# Antibody Fv mutations against a DUF721 domain-containing protein

Target, a DUF721 domain-containing protein from Spirochaetota: MRDEGTEKILEKLLARLHCDDSNPYASLHRQWMDIVGVDLIAHVKLADVKGHTLVVEVDHPAWSNLVLMRKKQIIGRVRSAFPALDIKLLQLRVTG

Starting Fv, numbered sequentially along each chain: VH: QVQLVQSGAEVKKPGASVKVSCKASGYTFTSHFIHWVRQAPGQGLEYMGWIFPNGGGTNYAQKFQGRVTMTRDTSISTVYMEVRRLRSDDTAVYYCATLPAGSGVWGQGTLVTVSS VL: DIVMTQSPSSLSASVGDRVTITCRASQNILISLHWYQHEPGKAPKLLIYAASKLQGGVTSRFSGSGSGTDFTLTISTLQPEDFATYYCLQTLDDSLTFGGGTKVDIK

All structures and binding effects here are computed predictions, not measurements.

## Trial 1: heavy G56N and G57Y, light D93S and D94Y

The variant with heavy G56N and G57Y plus light D93S and D94Y has far lower predicted affinity than the starting design. It cannot be placed reliably on the target. Light D94 has a hydrogen bond to target Q73 and a salt bridge to R77, so removing its charge may contribute.

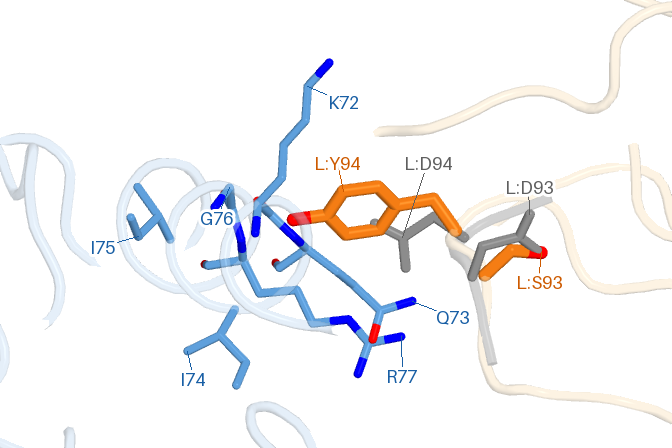
Light D94Y and D93S overlaid on the earlier pose near target Q73 and R77, with old side chains gray, new ones orange and target residues blue. Dashes in these pictures mark polar contacts in a single prediction; the description keeps to bonds found in a majority of the models.

## Trial 2: heavy S31L, F33R and N54K, light Y49W

Following heavy S31L, F33R and N54K with light Y49W, the modelled complex is far less stable. Its geometry is uncertain. Heavy F33 lies against target D34 and R77, and an arginine there might repel R77, although any of the four mutations could be responsible.

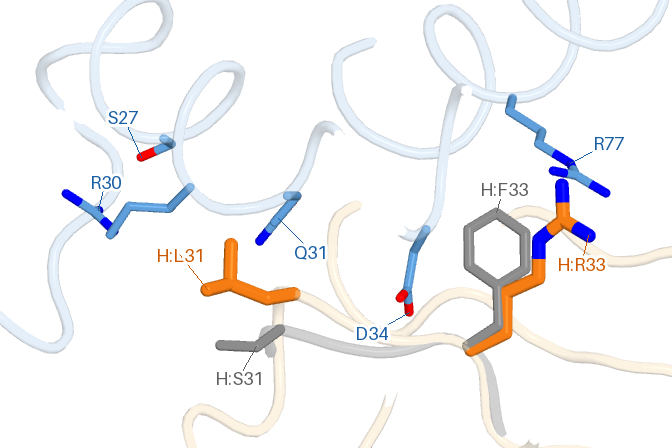
Heavy F33R and S31L overlaid on the earlier pose, with target Q31, D34 and R77.

## Trial 3: light Y49N

What light Y49N does is reduce predicted binding. This framework tyrosine rests against target V38. The variant has no dependable pose, but a small, polar asparagine probably covers a valine less well than an aromatic ring does.

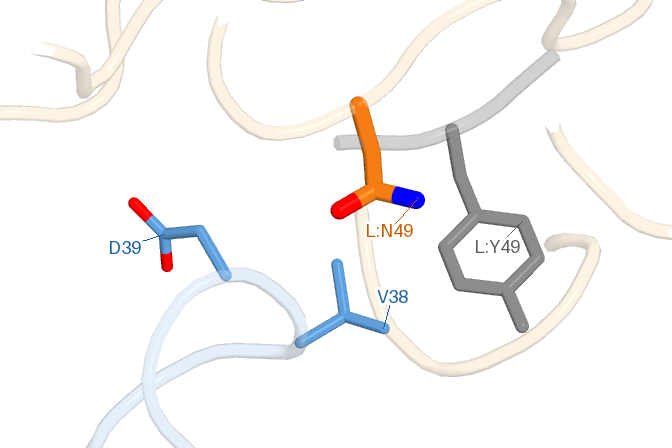
Light Y49N with target V38 and D39.

## Trial 4: heavy T30S, light S32Y, Y49S and L92T

Heavy T30S with light S32Y, Y49S and L92T is a large predicted regression from the current lead, still the starting design. The new contacts are unresolved. Light S32 hydrogen-bonds to target D39 and R70, where tyrosine may not fit, and light Y49 again loses its ring.

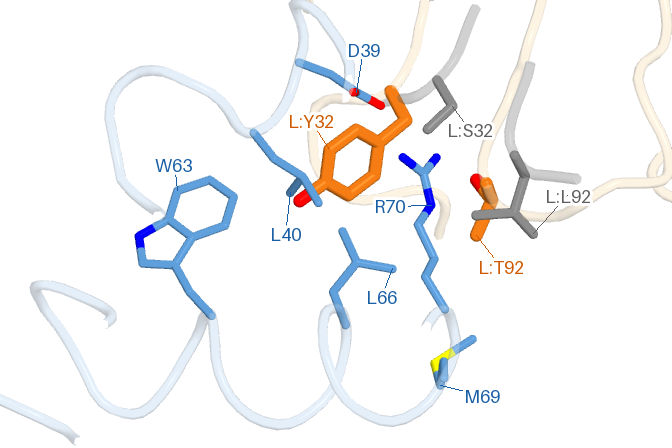
Light S32Y and L92T with target D39, M69 and R70.

## Trial 5: heavy N54I

With heavy N54I in place, the target is predicted to be engaged about as well as by the current lead. The asparagine only grazes target A81 and F82. The pose shifts, and the isoleucine is just as marginal beside target D20 and D21. The lead is unchanged.

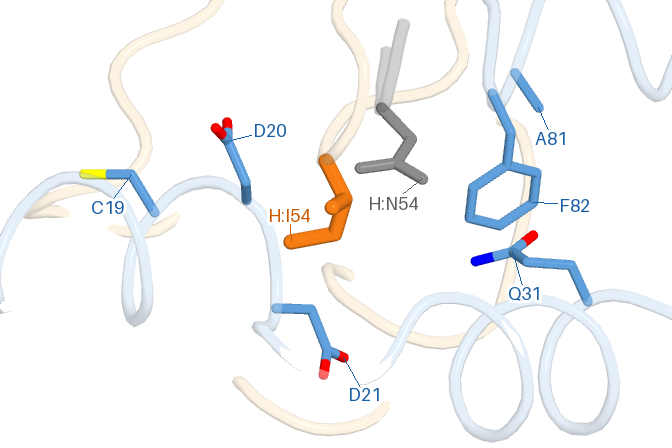
Heavy N54I with target D20, D21, A81 and F82.

## Trial 6: heavy T30P, F33D and G56R, light S32T

The variant with heavy T30P, F33D and G56R plus light S32T has much lower computed affinity. No clear binding mode emerges. Heavy F33D would put an acid beside target D34, and proline could distort the heavy T30 backbone that bonds to target Q31, but neither is tested alone.

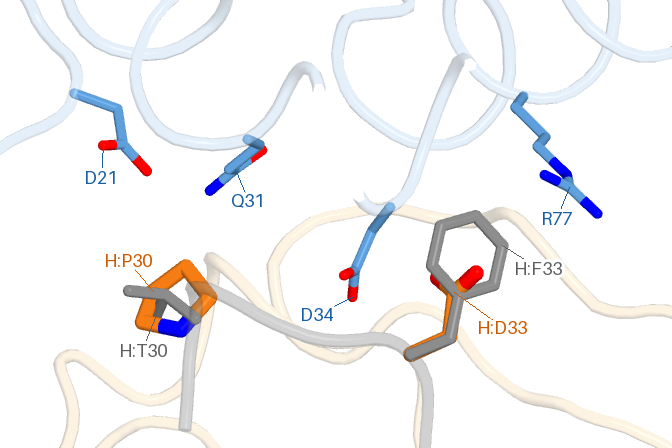
Heavy F33D and T30P overlaid on the earlier pose, with target Q31, D34 and R77.

## Trial 7: heavy N54Y, light L30Y, Y49E and D94N

Following heavy N54Y with light L30Y, Y49E and D94N, the complex is predicted to be far less stable. Its pose is unreliable. Light L30 normally touches target L66 and M69. The set also removes the ring on target V38 and the charge paired with target R77, both plausible costs.

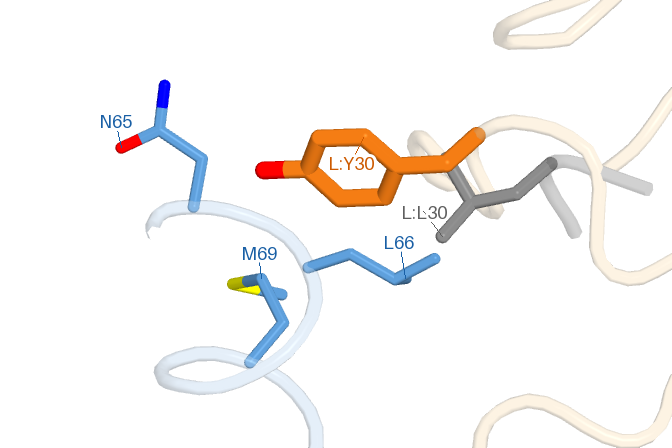
Light L30Y with target N65, L66 and M69.

## Trial 8: heavy S31T

Heavy S31T basically leaves predicted binding as it was. Serine and threonine both only brush target Q31 and D34, so the extra methyl seems to add little. Heavy W50 loses its packing against target S80, and the mutation is not kept.

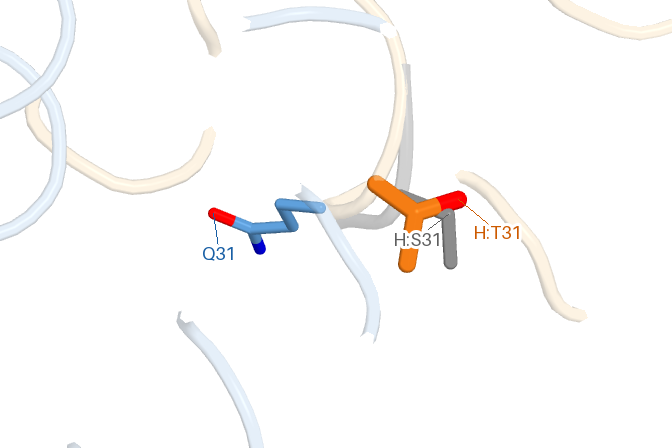
Heavy S31T with target Q31.

## Trial 9: heavy S31Y, F33I and N54I, light D93N

Heavy S31Y, F33I and N54I with light D93N is a large predicted improvement and becomes the current lead. Heavy Y31 reaches target R30, packing against it and forming a hydrogen bond. Heavy I33 keeps the backbone bond to target D34 and the packing against D34 and R77. Heavy I54 settles against target Q31, A81 and F82, a largely nonpolar patch suited to isoleucine.

Light N93 gains a backbone hydrogen bond to target Q73. Nearby, heavy F52 picks up target I35 and R77, and the backbones of heavy G57 and target S80 bond. No single mutation can take the credit, and heavy N54I alone made little difference.

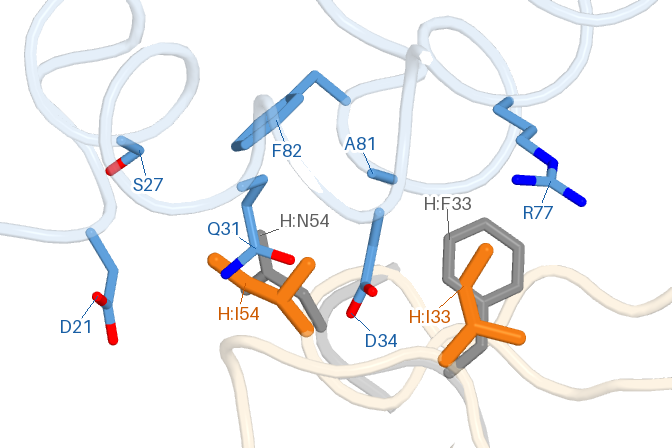
Heavy F33I and N54I with target Q31, D34, R77, A81 and F82.

## Trial 10: light L96E

With light L96E in place, predicted engagement of the target is better, and this variant becomes the current lead. Leucine makes no lasting contact, whereas glutamate forms a salt bridge with target R77. That pairing apparently outweighs the lost packing of heavy H32 against target D34 and heavy F52 against target I35.

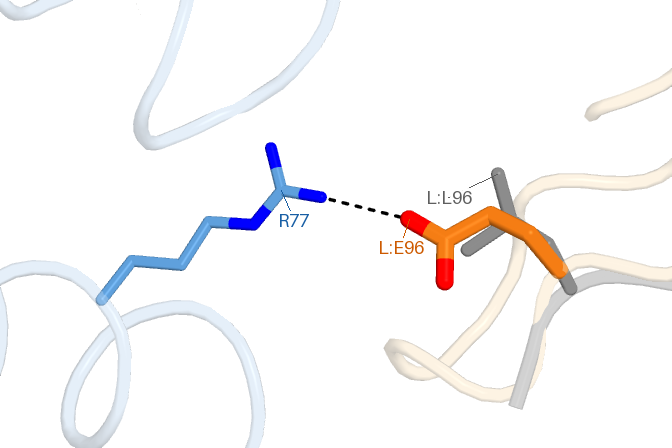
Light L96E with target R77.

## Trial 11: light S32A, A50G, L92I and E96T

The variant with light S32A, A50G, L92I and E96T has lower predicted affinity than the current lead. Target D39 loses a hydrogen bond from light S32 and packing from light A50. Light I92 keeps the backbone bond to target R70 but not the packing against M69 and R70, and light T96 cannot form the salt bridge. Any of these losses could matter.

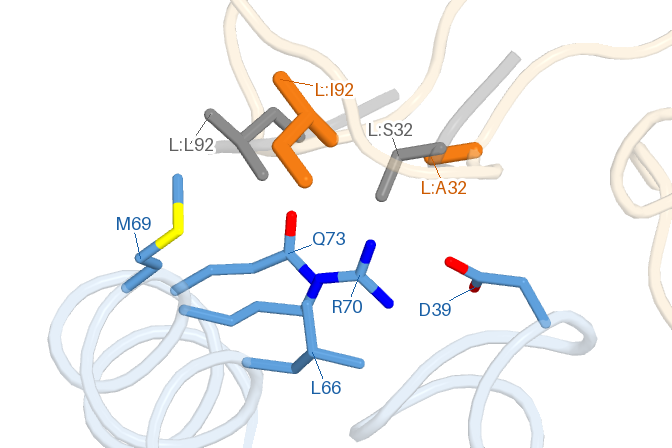
Light L92I and S32A with target D39, M69 and R70.

## Trial 12: heavy Y31K and P100T, light I31D and L92M

Following heavy Y31K and P100T with light I31D and L92M, the modelled complex is much less stable. Light I31 packs against target D39 and W63, whereas aspartate brings a probably repulsive charge close to D39. Heavy K31 touches target R30 without the hydrogen bond, and light M92 loses target M69. Heavy T100 preserves the contact with target V38.

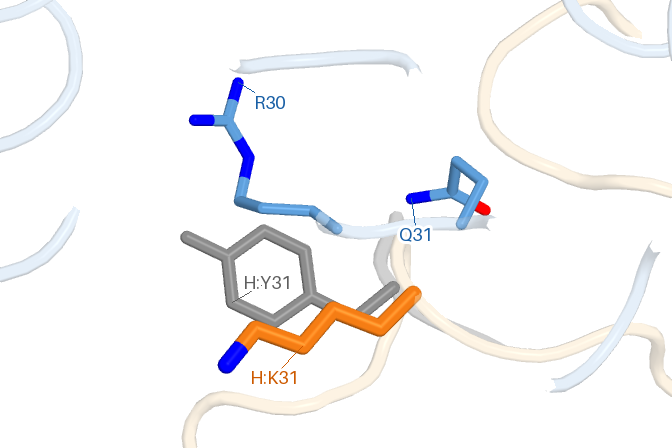
Heavy Y31K with target R30 and Q31, the old binder overlaid on the new pose.

## Trial 13: heavy F52N

What heavy F52N does is boost predicted binding greatly, making this the current lead. Phenylalanine offers only packing, against target D34, R77, S80 and A81. Asparagine still touches S80 and A81 and adds hydrogen bonds to target Q31, S80 and the R77 backbone. This polar site seems to suit a compact amide better than a ring. Elsewhere, heavy H32 regains its packing against target D34, and light T91 and N93 gain contacts with target R70.

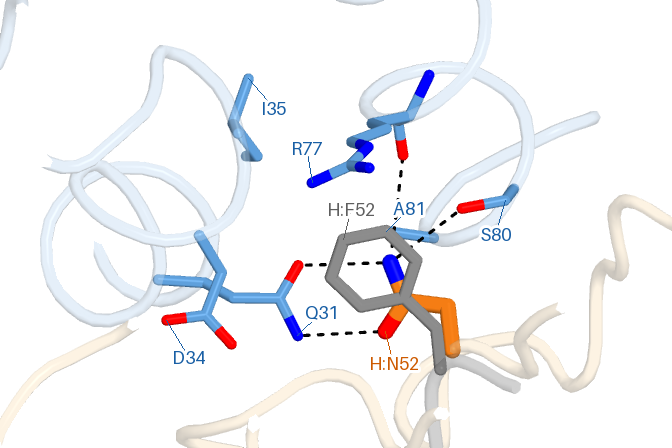
Heavy F52N with target Q31, D34, R77, S80 and A81.

## Trial 14: heavy P53V

Heavy P53V is a large predicted regression from the current lead. Proline only skims target Q31 and valine makes no steady contact, yet the pose shifts. Heavy T30 loses its bond to target Q31 and heavy Y31 leaves target R30, while heavy H32 rearranges its contacts. The rigid proline probably holds its loop in a shape that positions the neighbours.

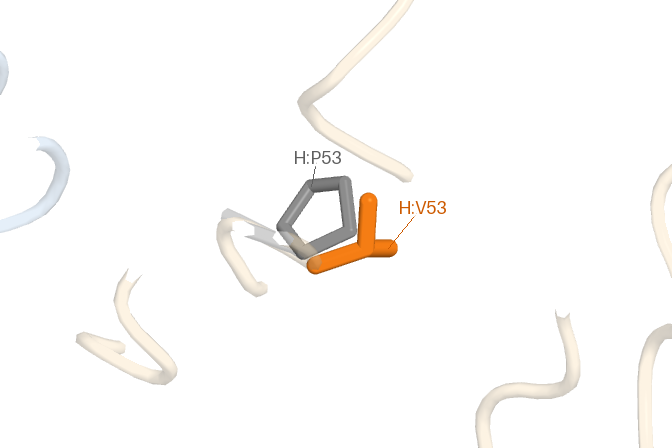
Heavy P53V, the old binder overlaid on the new pose, with no target residue near enough to draw.

## Trial 15: light D94W

With light D94W in place, the target is expected to be engaged far less well. Tryptophan lies against target Q73, G76 and R77, but the salt bridge to R77 and backbone bond to Q73 disappear. Heavy N52 also loses its bonds to target R77 and S80. Extra bulk appears to be a poor substitute for this polar network.

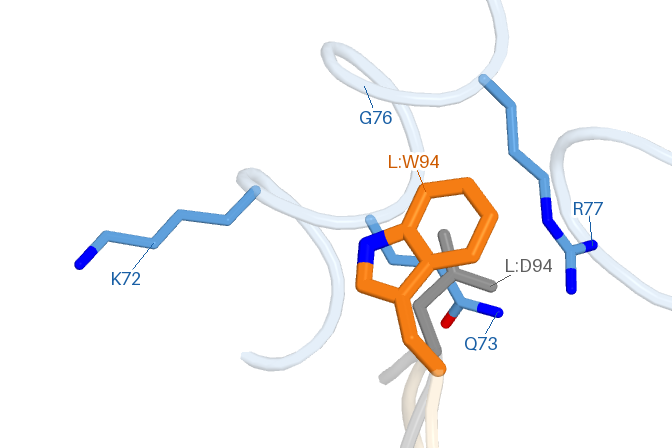
Light D94W with target Q73, G76 and R77.

## Trial 16: heavy T30S and Y31W, light I31L and A50D

The variant with heavy T30S and Y31W plus light I31L and A50D has far lower predicted affinity. It yields no trustworthy pose, so the cause is open. Light A50 sits against target D39, where aspartate would likely be repelled, and tryptophan may fit target R30 less well than heavy Y31 does.

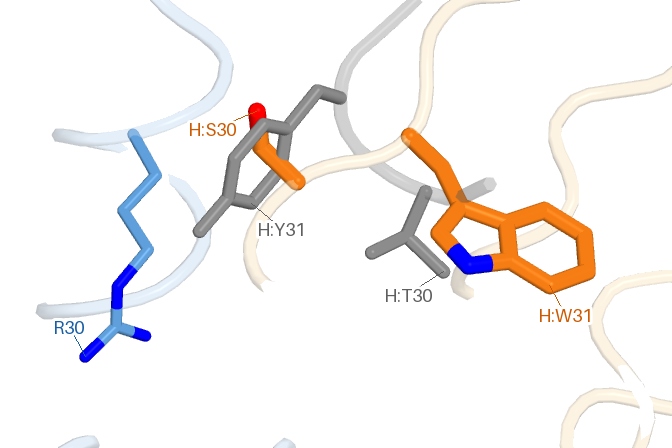
Heavy Y31W and T30S with target R30.

## Trial 17: light L30Y

Following light L30Y, the modelled complex is about equally stable. Tyrosine keeps leucine's contacts with target L66 and M69 and adds N65, to no evident benefit, so it is not kept. This tolerance suggests that the other mutations drove the loss in trial 7, although the background differs.

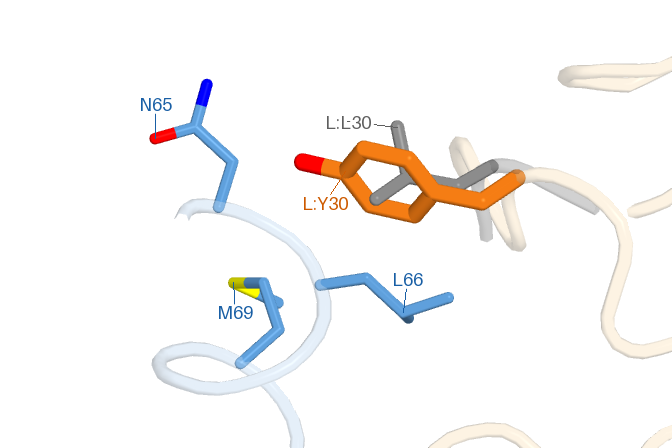
Light L30Y beside target N65, L66 and M69.

## Trial 18: heavy Y31V, I33D and P100A, light Y49Q

Heavy Y31V, I33D and P100A with light Y49Q sharply reduce predicted binding. The Fv adopts a different pose, with heavy V31 against target Y25 and H29, and both heavy A100 and light Q49 at target G51. Heavy D33 pairs with target R93 but sits near the like-charged D48. Repulsion from target D34 and poorer coverage of V38 may disfavor the original site.

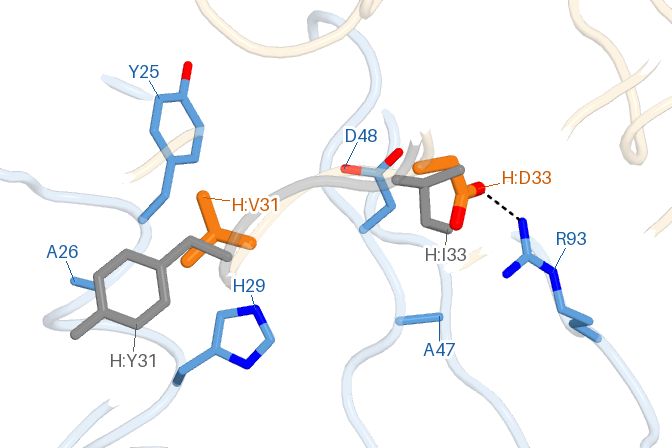
Heavy I33D and Y31V with target Y25, H29, D48 and R93, the old binder overlaid on the new pose.

## Final design: heavy S31Y, F33I, F52N and N54I, light D93N and L96E

The best design combines trials 9, 10 and 13. It is predicted to bind far better than the start, through a confidently modelled interface.

Final sequence: VH: QVQLVQSGAEVKKPGASVKVSCKASGYTFTYHIIHWVRQAPGQGLEYMGWINPIGGGTNYAQKFQGRVTMTRDTSISTVYMEVRRLRSDDTAVYYCATLPAGSGVWGQGTLVTVSS VL: DIVMTQSPSSLSASVGDRVTITCRASQNILISLHWYQHEPGKAPKLLIYAASKLQGGVTSRFSGSGSGTDFTLTISTLQPEDFATYYCLQTLNDSETFGGGTKVDIK

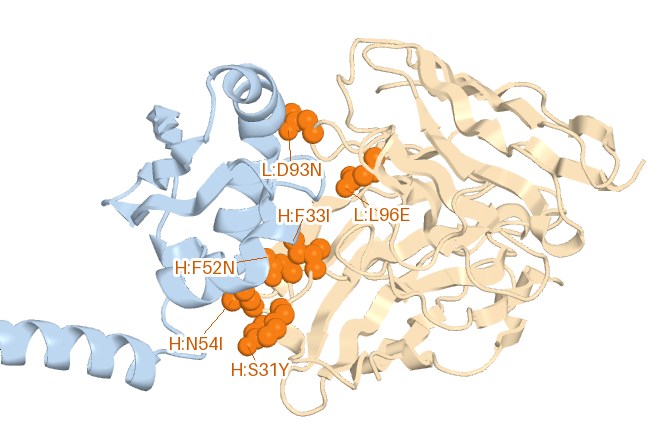
The final complex, with the target pale blue, the binder pale orange and side chains that differ from the start as orange spheres.

## What this target wants from a binder

The predictions favor acids at light 94 and 96 to pair with target R77, and a small hydrogen-bonding amide at heavy 52. As a group, they also favor tyrosine at heavy 31 against target R30, isoleucines at heavy 33 and 54, and asparagine at light 93.

Around target V38 and D39, they favor keeping the ring of light Y49, the hydroxyl of light S32 and the nonpolar light I31 and A50. Heavy H32 bonds to target D34 but is never varied, while light 30 accepts leucine or tyrosine.

The predictions disfavor replacing heavy P53 with valine or trading the charge of light D94 for bulk. Acids at heavy 33, light 31 or light 50, facing target D34 or D39, also look best avoided, though that evidence comes only from combined mutations.